The target is a rhodanese domain-containing protein from a viral metagenome; the sequence shown may be one domain of a longer protein. Rhodanese domains are best known for sulfur transfer.

Target sequence: MEWFIKKKSDNIQVGFENMKLAIENKYVIINTLPIDEQSCLIYSTIHANTEETIINNMLLKDEDNIIIIYGRNSTDKSPNIKCDQLKQLGFDKVYIYNGGLFEWLLLQNIYGESEFPTTINCKDLLIFREPTIKIP

The binder is a 93-residue minibinder, and each mutant below is built on the incumbent, the best design so far.

Starting binder sequence: SSPKLQKALKVLREKQSPLENAIHDVEQKGSTDAVKEAIKIIREIIEAAGLDLDLGVDEEKLVEMASNGGRAEVKEIILRLIKKVLRKAAEEN

Backbone model:
Amino acid sequence: MEWFIKKKSDNIQVGFENMKLAIENKYVIINTLPIDEQSCLIYSTIHANTEETIINNMLLKDEDNIIIIYGRNSTDKSPNIKCDQLKQLGFDKVYIYNGGLFEWLLLQNIYGESEFPTTINCKDLLIFREPTIKIP
Amino acid sequence: SSPKLQKALKVLREKQSPLENAIHDVEQKGSTDAVKEAIKIIREIIEAAGLDLDLGVDEEKLVEMASNGGRAEVKEIILRLIKKVLRKAAEEN
Repeated sequence: MEWFIKKKSDNIQVGFENMKLAIENKYVIINTLPIDEQSCLIYSTIHANTEETIINNMLLKDEDNIIIIYGRNSTDKSPNIKCDQLKQLGFDKVYIYNGGLFEWLLLQNIYGESEFPTTINCKDLLIFREPTIKIP
Repeated sequence: SSPKLQKALKVLREKQSPLENAIHDVEQKGSTDAVKEAIKIIREIIEAAGLDLDLGVDEEKLVEMASNGGRAEVKEIILRLIKKVLRKAAEEN
């Protein structure tokens, strides 16, 4: 079926100012980081453990929700996969913060934690790649 | 929001993959080409954002440091340069 090809790459990208509005307006913010990397998230982000329950509740209530999805950084494609999945479930206001947690933490370093809040103090988590196991 | 910061972030997002690959190769291999590639990308961000910024970095010393076992130090310097560029972009409006 060729419908799959027609849907590629039309997900809407948003910037950090849209994330700040999402926090202020209490929009639904989800992440696609691995389950073992949920300790430092952009403020108000839904923990991955509770995501399915929250999404199912929104579907049951038939609410017109705005959802913003982010991942590690701009090379992370998992937010696009999640976005497509949510659109297939019937959500039509689903957006991707392309800069991801990496960009948010850079901006936090520049502007401070008050302007770019996180769930905990995420100092020194500016990692381009996952660290390997250190061998002395 | 600063227009120069937005331009710098746009280029950083576009260059994220080659920048991450370069930093990885510096740390894993001490690659001199990767040091040069990382600095090149940082200069591309400066140029695209129209920043008046001298990095103040001696590229040849970074290359020498990376090949002589100072890989972690070179990685940290590269990260500080990225922060310096973004901070300058935020200040210049």

All structures and binding outcomes here are computed; none has been measured at the bench.

The site on the target combines a greasy helical surface (F16, F102, L106, I110, Y111) with acidic residues (E17, E103), polar loops (N73 to T75, and N98) and F128 near the C-terminus. The starting binder meets it with two helices. From helix 1, L5 and L9 cover Y111 and F16, R13 pairs with target E103, and Q16, E20 and I23 reach toward N73, F102 and F128. From helix 4, L79, L86 and R87 meet F128, L106, I110 and N109. The first residue, S1, hydrogen-bonds to target E17.

## Trial 1: S1P

The substitution is at the binder's first residue, in a loop. In the incumbent, S1 hydrogen-bonds to target E17 through both its backbone and its side chain.

For the S1P variant, the interface with the target is predicted to bind far worse, and the incumbent stays. The modelled pose shifts: P1 rests against target F16, both hydrogen bonds to E17 are gone, and L9 loses E103. A likely factor is that proline's side chain has no hydroxyl to offer the acidic E17.

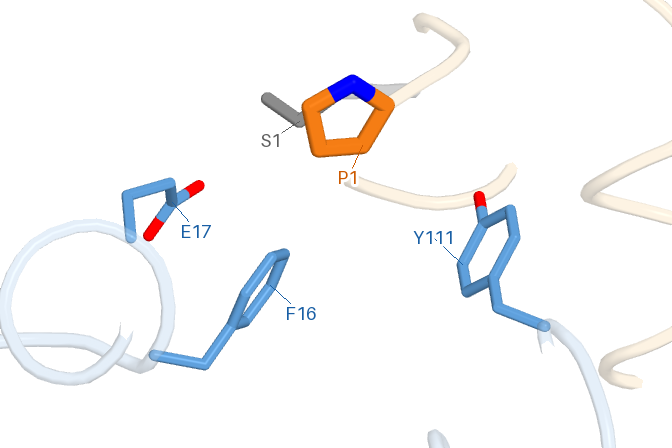
S1P, with the old side chain in gray, the new one in orange and target residues F16, E17 and Y111 in blue. Here and below, any dashes link polar atoms that lie close in one sampled model; some don't hold up in repeat predictions, and the text doesn't count them.

## Trial 2: I23Q and L79T

Two substitutions come together, I23Q on helix 1 and L79T on helix 4. Both old side chains lie against target F128.

Predicted affinity class for I23Q with L79T: unaltered, or nearly so. The incumbent stays. Neither Q23 nor T79 keeps a steady target contact, while E20 gains a hydrogen bond to T75. The F128 contacts perhaps contribute little in this design, although the new hydrogen bond may offset their loss.

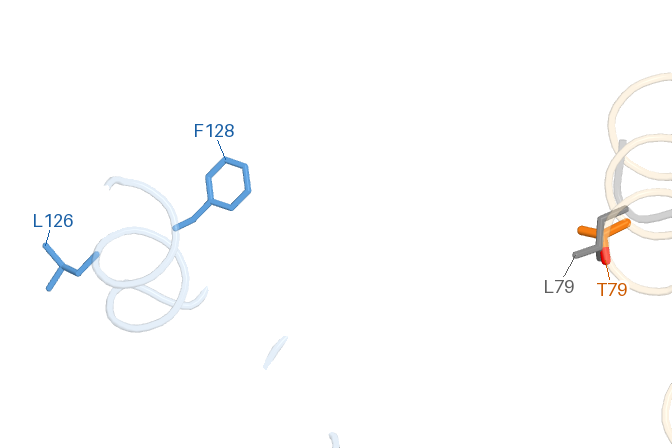
L79T on helix 4, with target residues L126 and F128.

## Trial 3: K83L

K83 sits on helix 4, where its charged chain comes only marginally close to target L106, N109 and L126.

Mutation: K83L. Predicted binding call: much improved relative to the running best. This mutant becomes the incumbent. L83 now lies firmly against L106 and N109, L79 reaches L125, and E20 hydrogen-bonds to T75. The probable reason is polarity: an uncharged, greasy side chain suits the neighborhood of L106 better than lysine does.

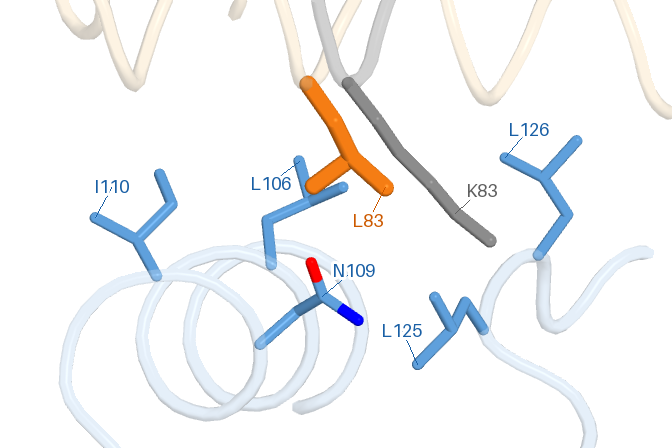
K83L, with target residues L106, N109, I110, L125 and L126.

## Trial 4: V11A and L19Y

Both substitutions, V11A and L19Y, are on helix 1, at positions with no steady target contact.

Introducing V11A and L19Y into the binder is predicted to raise its affinity for the target, by a plain margin. The pair is carried forward. Neither new side chain touches the target steadily. Elsewhere, L79 gains F102, while E20 loses its bond to T75 and I23 its contact with F128. These contacts do not explain the gain, and nothing separates the two substitutions.

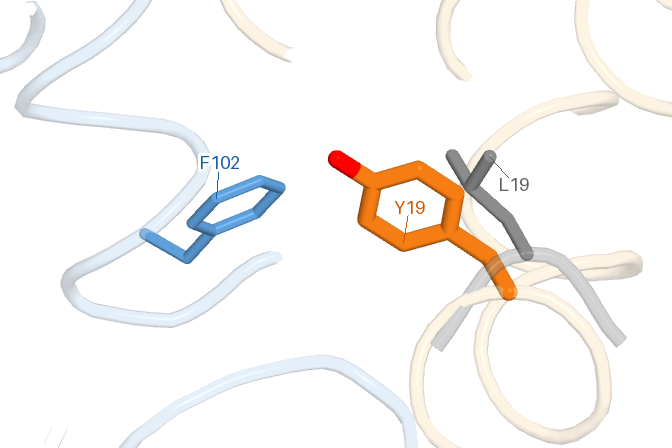
L19Y on helix 1, with target residue F102.

## Trial 5: H24R

H24, on helix 1, has no steady contact with the target in the incumbent.

Per the model, binding after H24R, relative to the running best, moves neither up nor down to any real extent. The incumbent stays. R24 makes no steady contact either, which fits a position that plays little direct part in the interface.

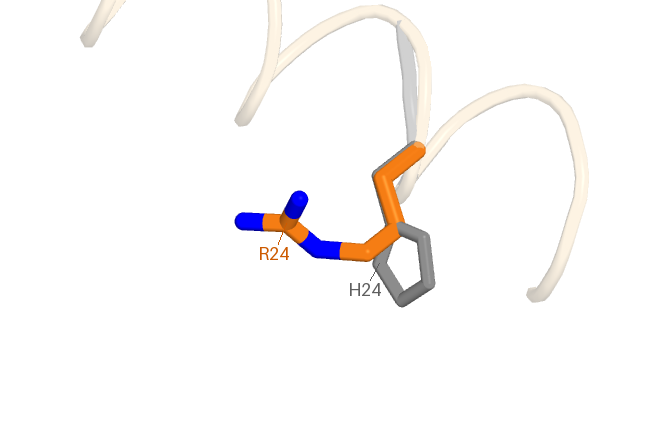
H24R, with the old binder laid onto the new pose and no target residue close enough to be drawn.

## Trial 6: E20V

E20, on helix 1, now only grazes target N73.

In the presence of E20V, predicted binding to the target appears diminished, and the incumbent stays. V20 has no steady contact. Q16 gains hydrogen bonds to S74, but L83 loses I110. Valine cannot offer the polar loop the hydrogen bonding or charge of glutamate, which may matter here, though E20's own contact was slight.

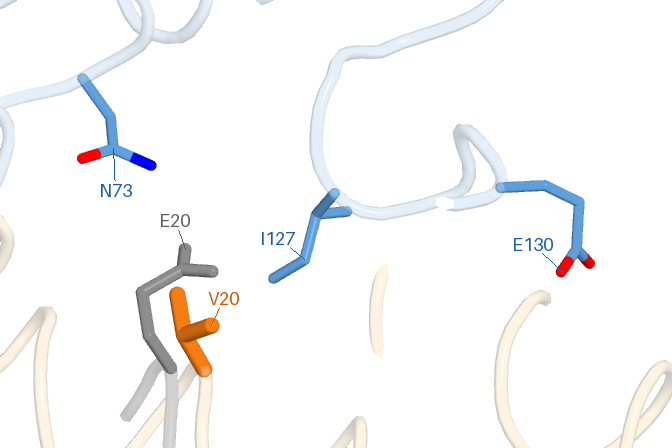
E20V, with target residues N73, I127 and E130.

## Trial 7: L5A

L5, on helix 1, nestles among target F16, L107 and Y111.

For the L5A variant, the interface with the target is predicted to bind far worse. The incumbent stays. The model places this mutant too uncertainly for its contacts to be read. The simplest inference is size: alanine is too small to fill leucine's place among these three greasy residues.

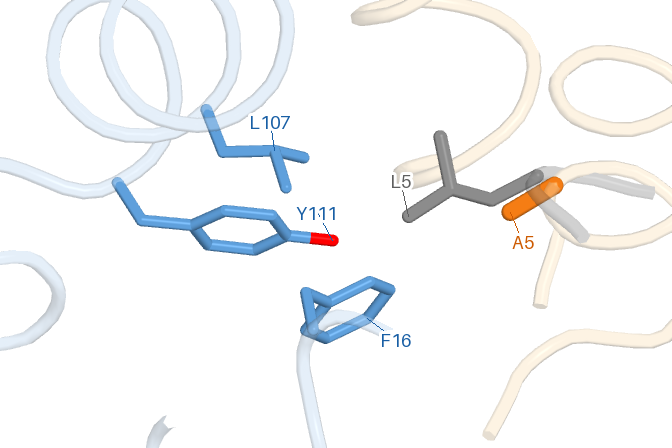
L5A, laid onto the earlier design's pose, with target residues F16, L107 and Y111.

## Trial 8: Q6R and Y19V

Q6R and Y19V are both on helix 1. Q6 lies at the margin of target F16 and E17; Y19 has no steady contact.

Predicted affinity class for Q6R with Y19V: compromised. The incumbent stays. R6 forms a salt bridge with target E17, as its charge would suggest, and E20 regains a bond to T75. Yet L5 loses F16 and R13 loses G99. Those losses may outweigh the new bridge, but the share owed to Y19V cannot be told.

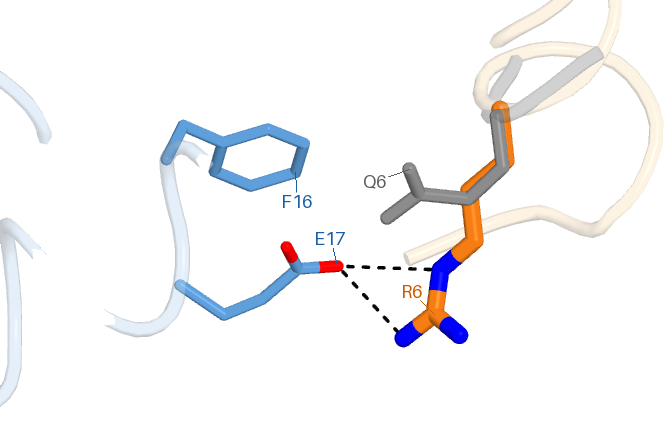
Q6R, with target residues F16 and E17.

## Trial 9: R13S and Q16V

R13S and Q16V both fall on helix 1. R13 makes a salt bridge with target E103, lies along S74, N98 and G99, and hydrogen-bonds to S74 through its backbone. Q16 rests on N73, T75 and F102.

Mutation: R13S with Q16V. Predicted binding call: weakened relative to the running best. The incumbent stays. S13 keeps only the backbone hydrogen bond, whereas V16 touches the same three residues as Q16. L12 gains F102 as L79 loses it. Losing the positive charge opposite E103 is a plausible cause, but the pair is not separated.

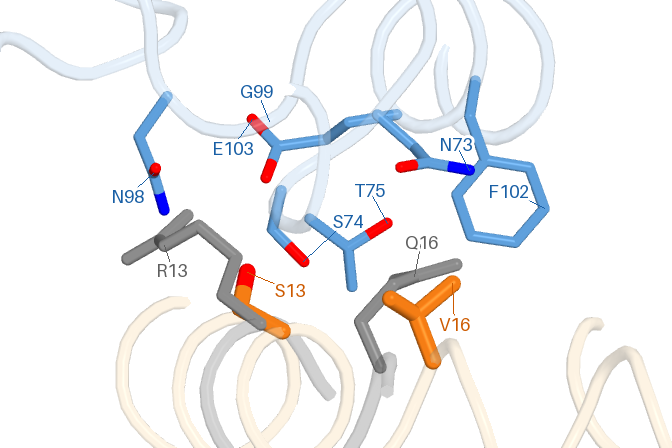
R13S and Q16V, with target residues N73, S74, T75, N98, G99, F102 and E103.

## Trial 10: S17E

S17, on helix 1, sits at the fringe of target T75.

Introducing S17E into the binder is predicted to keep its affinity for the target about where it was. The incumbent stays. E17 of the binder touches T75 as lightly as serine did, so the added charge appears to meet nothing that strongly favors or opposes it.

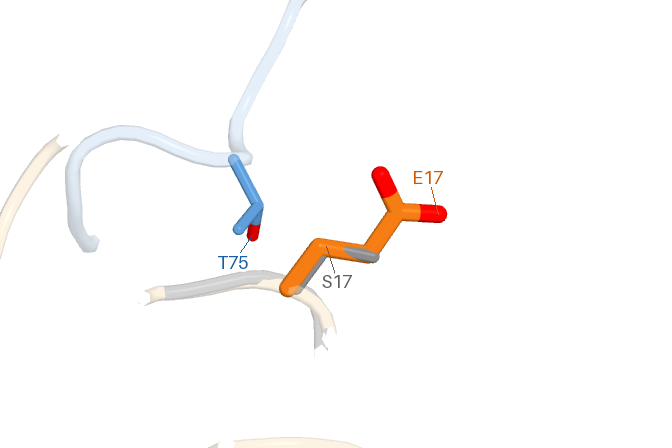
S17E, with target residue T75.

## Trial 11: L83Y

L83, the helix 4 leucine brought in earlier, covers target L106, N109 and I110.

Per the model, binding after L83Y, relative to the running best, moves downward. The incumbent stays. Y83 keeps L106 and N109 but loses I110, and L79 loses F102. Tyrosine is bulkier and more polar than leucine, which may suit this greasy spot less well.

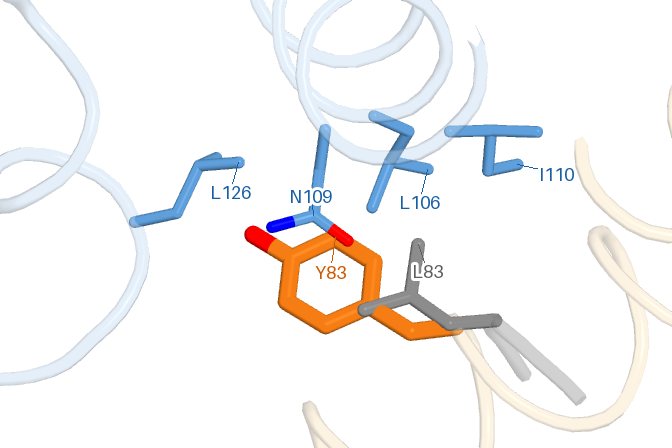
L83Y, with target residues L106, N109, I110 and L126.

## Trial 12: L9F

L9, on helix 1, lies against target F16, E103 and L107.

In the presence of L9F, predicted binding to the target appears greatly diminished, and the incumbent stays. F9 meets E103, L106 and L107 but not F16; L5 also loses F16, and L83 loses I110. The larger ring probably fits poorly in leucine's place and disturbs its neighbors.

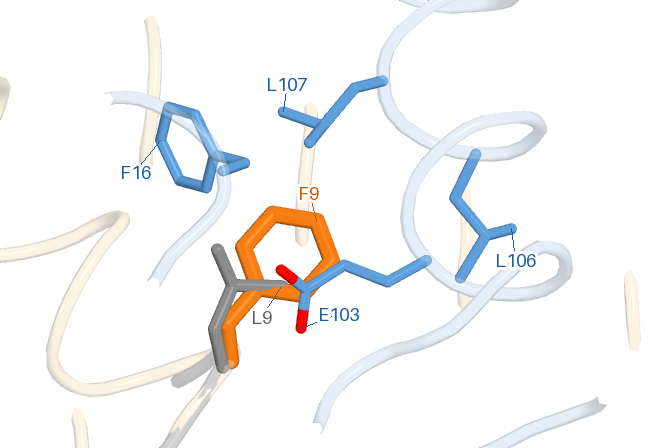
L9F, with target residues F16, E103, L106 and L107.

## Trial 13: S17R and E20L

S17R and E20L are both on helix 1. S17 lies at the edge of T75, and E20 at the edge of N73.

For the S17R and E20L variant, the interface with the target is predicted to bind about as well as before. The incumbent stays. R17 hydrogen-bonds to the backbone of T75, and Q16 bonds to S74 but leaves N73. L20 remains marginal, and L79 loses F102. Gains and losses may roughly cancel.

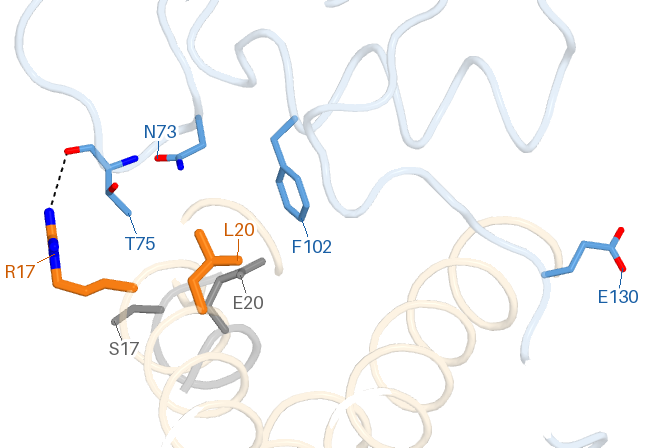
S17R and E20L, with target residues N73, T75, F102 and E130.

## Trial 14: Y19R and E20L

Y19R joins E20L on helix 1. Y19 has no steady contact, and E20 only skirts N73.

Predicted affinity class for Y19R with E20L: compromised. The incumbent stays. The binder adopts a different pose, in which L20 lies against target F16 and Y111 while R19 touches nothing steadily. An added greasy side chain may favor this other placement, but the contacts do not settle which substitution is responsible.

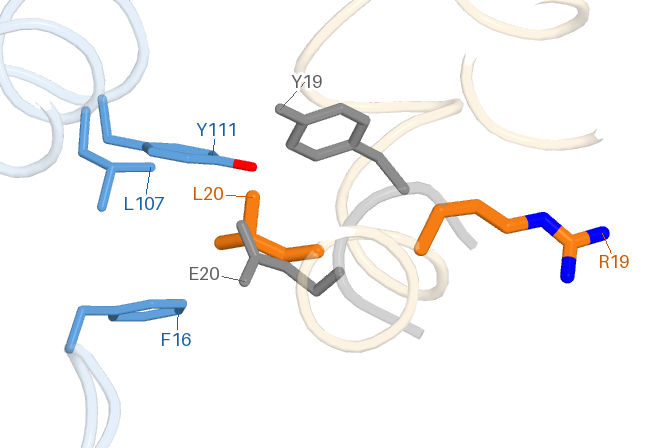
Y19R and E20L, with the old binder laid onto the new pose and target residues F16, L107 and Y111.

## Trial 15: Q16F and E76L

Q16F is on helix 1 and E76L on helix 4. Q16 covers target N73, T75 and F102; E76 rests on I127.

Mutation: Q16F with E76L. Predicted binding call: weakened relative to the running best. The incumbent stays. The binder's new F16 touches the same three residues as glutamine did, but L76 loses I127. Phenylalanine cannot hydrogen-bond to the polar loop through its side chain, a possible cost alongside the lost I127 contact.

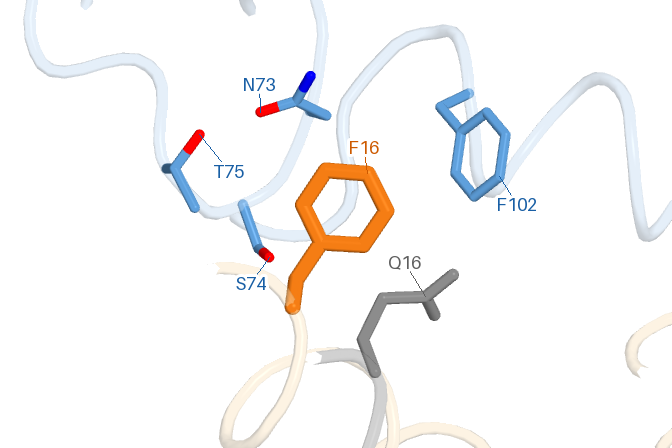
Q16F, with target residues N73, S74, T75 and F102.

## Trial 16: Q16H and Q28S

Q16H and Q28S are both on helix 1. Q16 has the N73, T75 and F102 contacts just described; Q28 has none that are steady.

Introducing Q16H and Q28S into the binder is predicted to keep its affinity for the target nearly unchanged. The incumbent stays. H16 holds all three contacts, and S28 makes none. Histidine, like glutamine, is polar, which may be why it is tolerated.

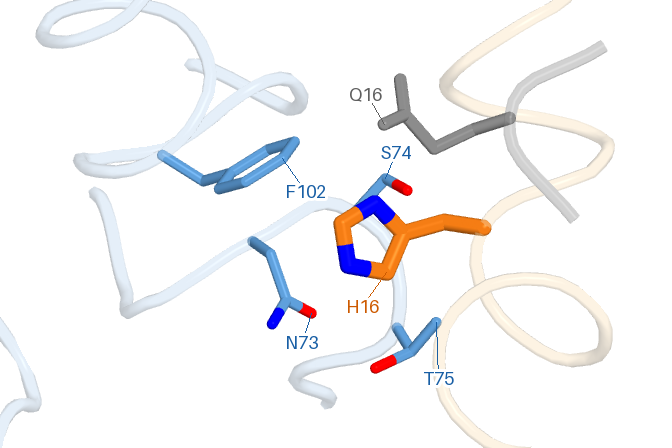
Q16H, with target residues N73, S74, T75 and F102.

## Trial 17: R13M

This substitution tests R13 alone, the helix 1 residue paired with target E103 and lying on S74, N98 and G99.

Per the model, binding after R13M, relative to the running best, moves sharply downward. The incumbent stays. M13 keeps the backbone hydrogen bond to S74 and the contacts with S74 and N98, but loses G99 and the salt bridge; L79 also loses F102. Methionine is long but uncharged, so the missing charge is the likeliest reason.

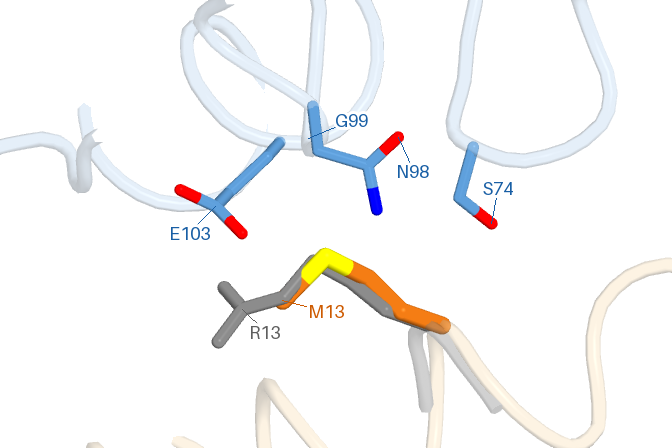
R13M, with target residues S74, N98, G99 and E103.

The best design overall is therefore the starting binder with K83L, V11A and L19Y, predicted to bind far better than the start.

Final binder sequence: SSPKLQKALKALREKQSPYENAIHDVEQKGSTDAVKEAIKIIREIIEAAGLDLDLGVDEEKLVEMASNGGRAEVKEIILRLILKVLRKAAEEN

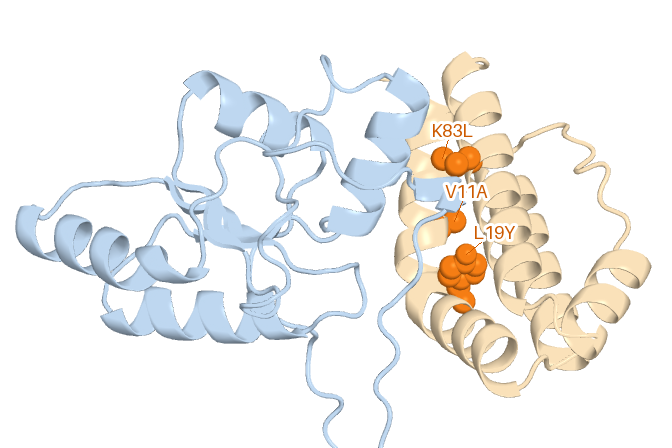
The whole final complex, with the target in pale blue, the binder in pale orange and the side chains that differ from the start as orange spheres.

## What this target wants from a binder

The predictions favor leucine at 5 and 9, set against target F16, L107 and Y111; alanine at 5 and phenylalanine at 9 are both costly. They favor leucine at 83, over L106, N109 and I110, ahead of lysine or tyrosine. Position 13 calls for a positive charge facing E103, since a side chain of similar reach without charge does badly. S1 is best kept for its bonds to E17.

At 16, a polar side chain looks safest: histidine is tolerated, while valine and phenylalanine appear only in weaker mutants that carry a second substitution. Position 20 is less clear. Valine alone is unfavorable, and leucine's result depends on its partner. Tyrosine at 19 belongs to the best design, but its own share is unproven. Positions 17 and 24 look permissive. The main things to avoid are shrinking or enlarging the core leucines, removing the charge at 13, and trusting a new contact, such as the salt bridge from R6, to make up for losses elsewhere.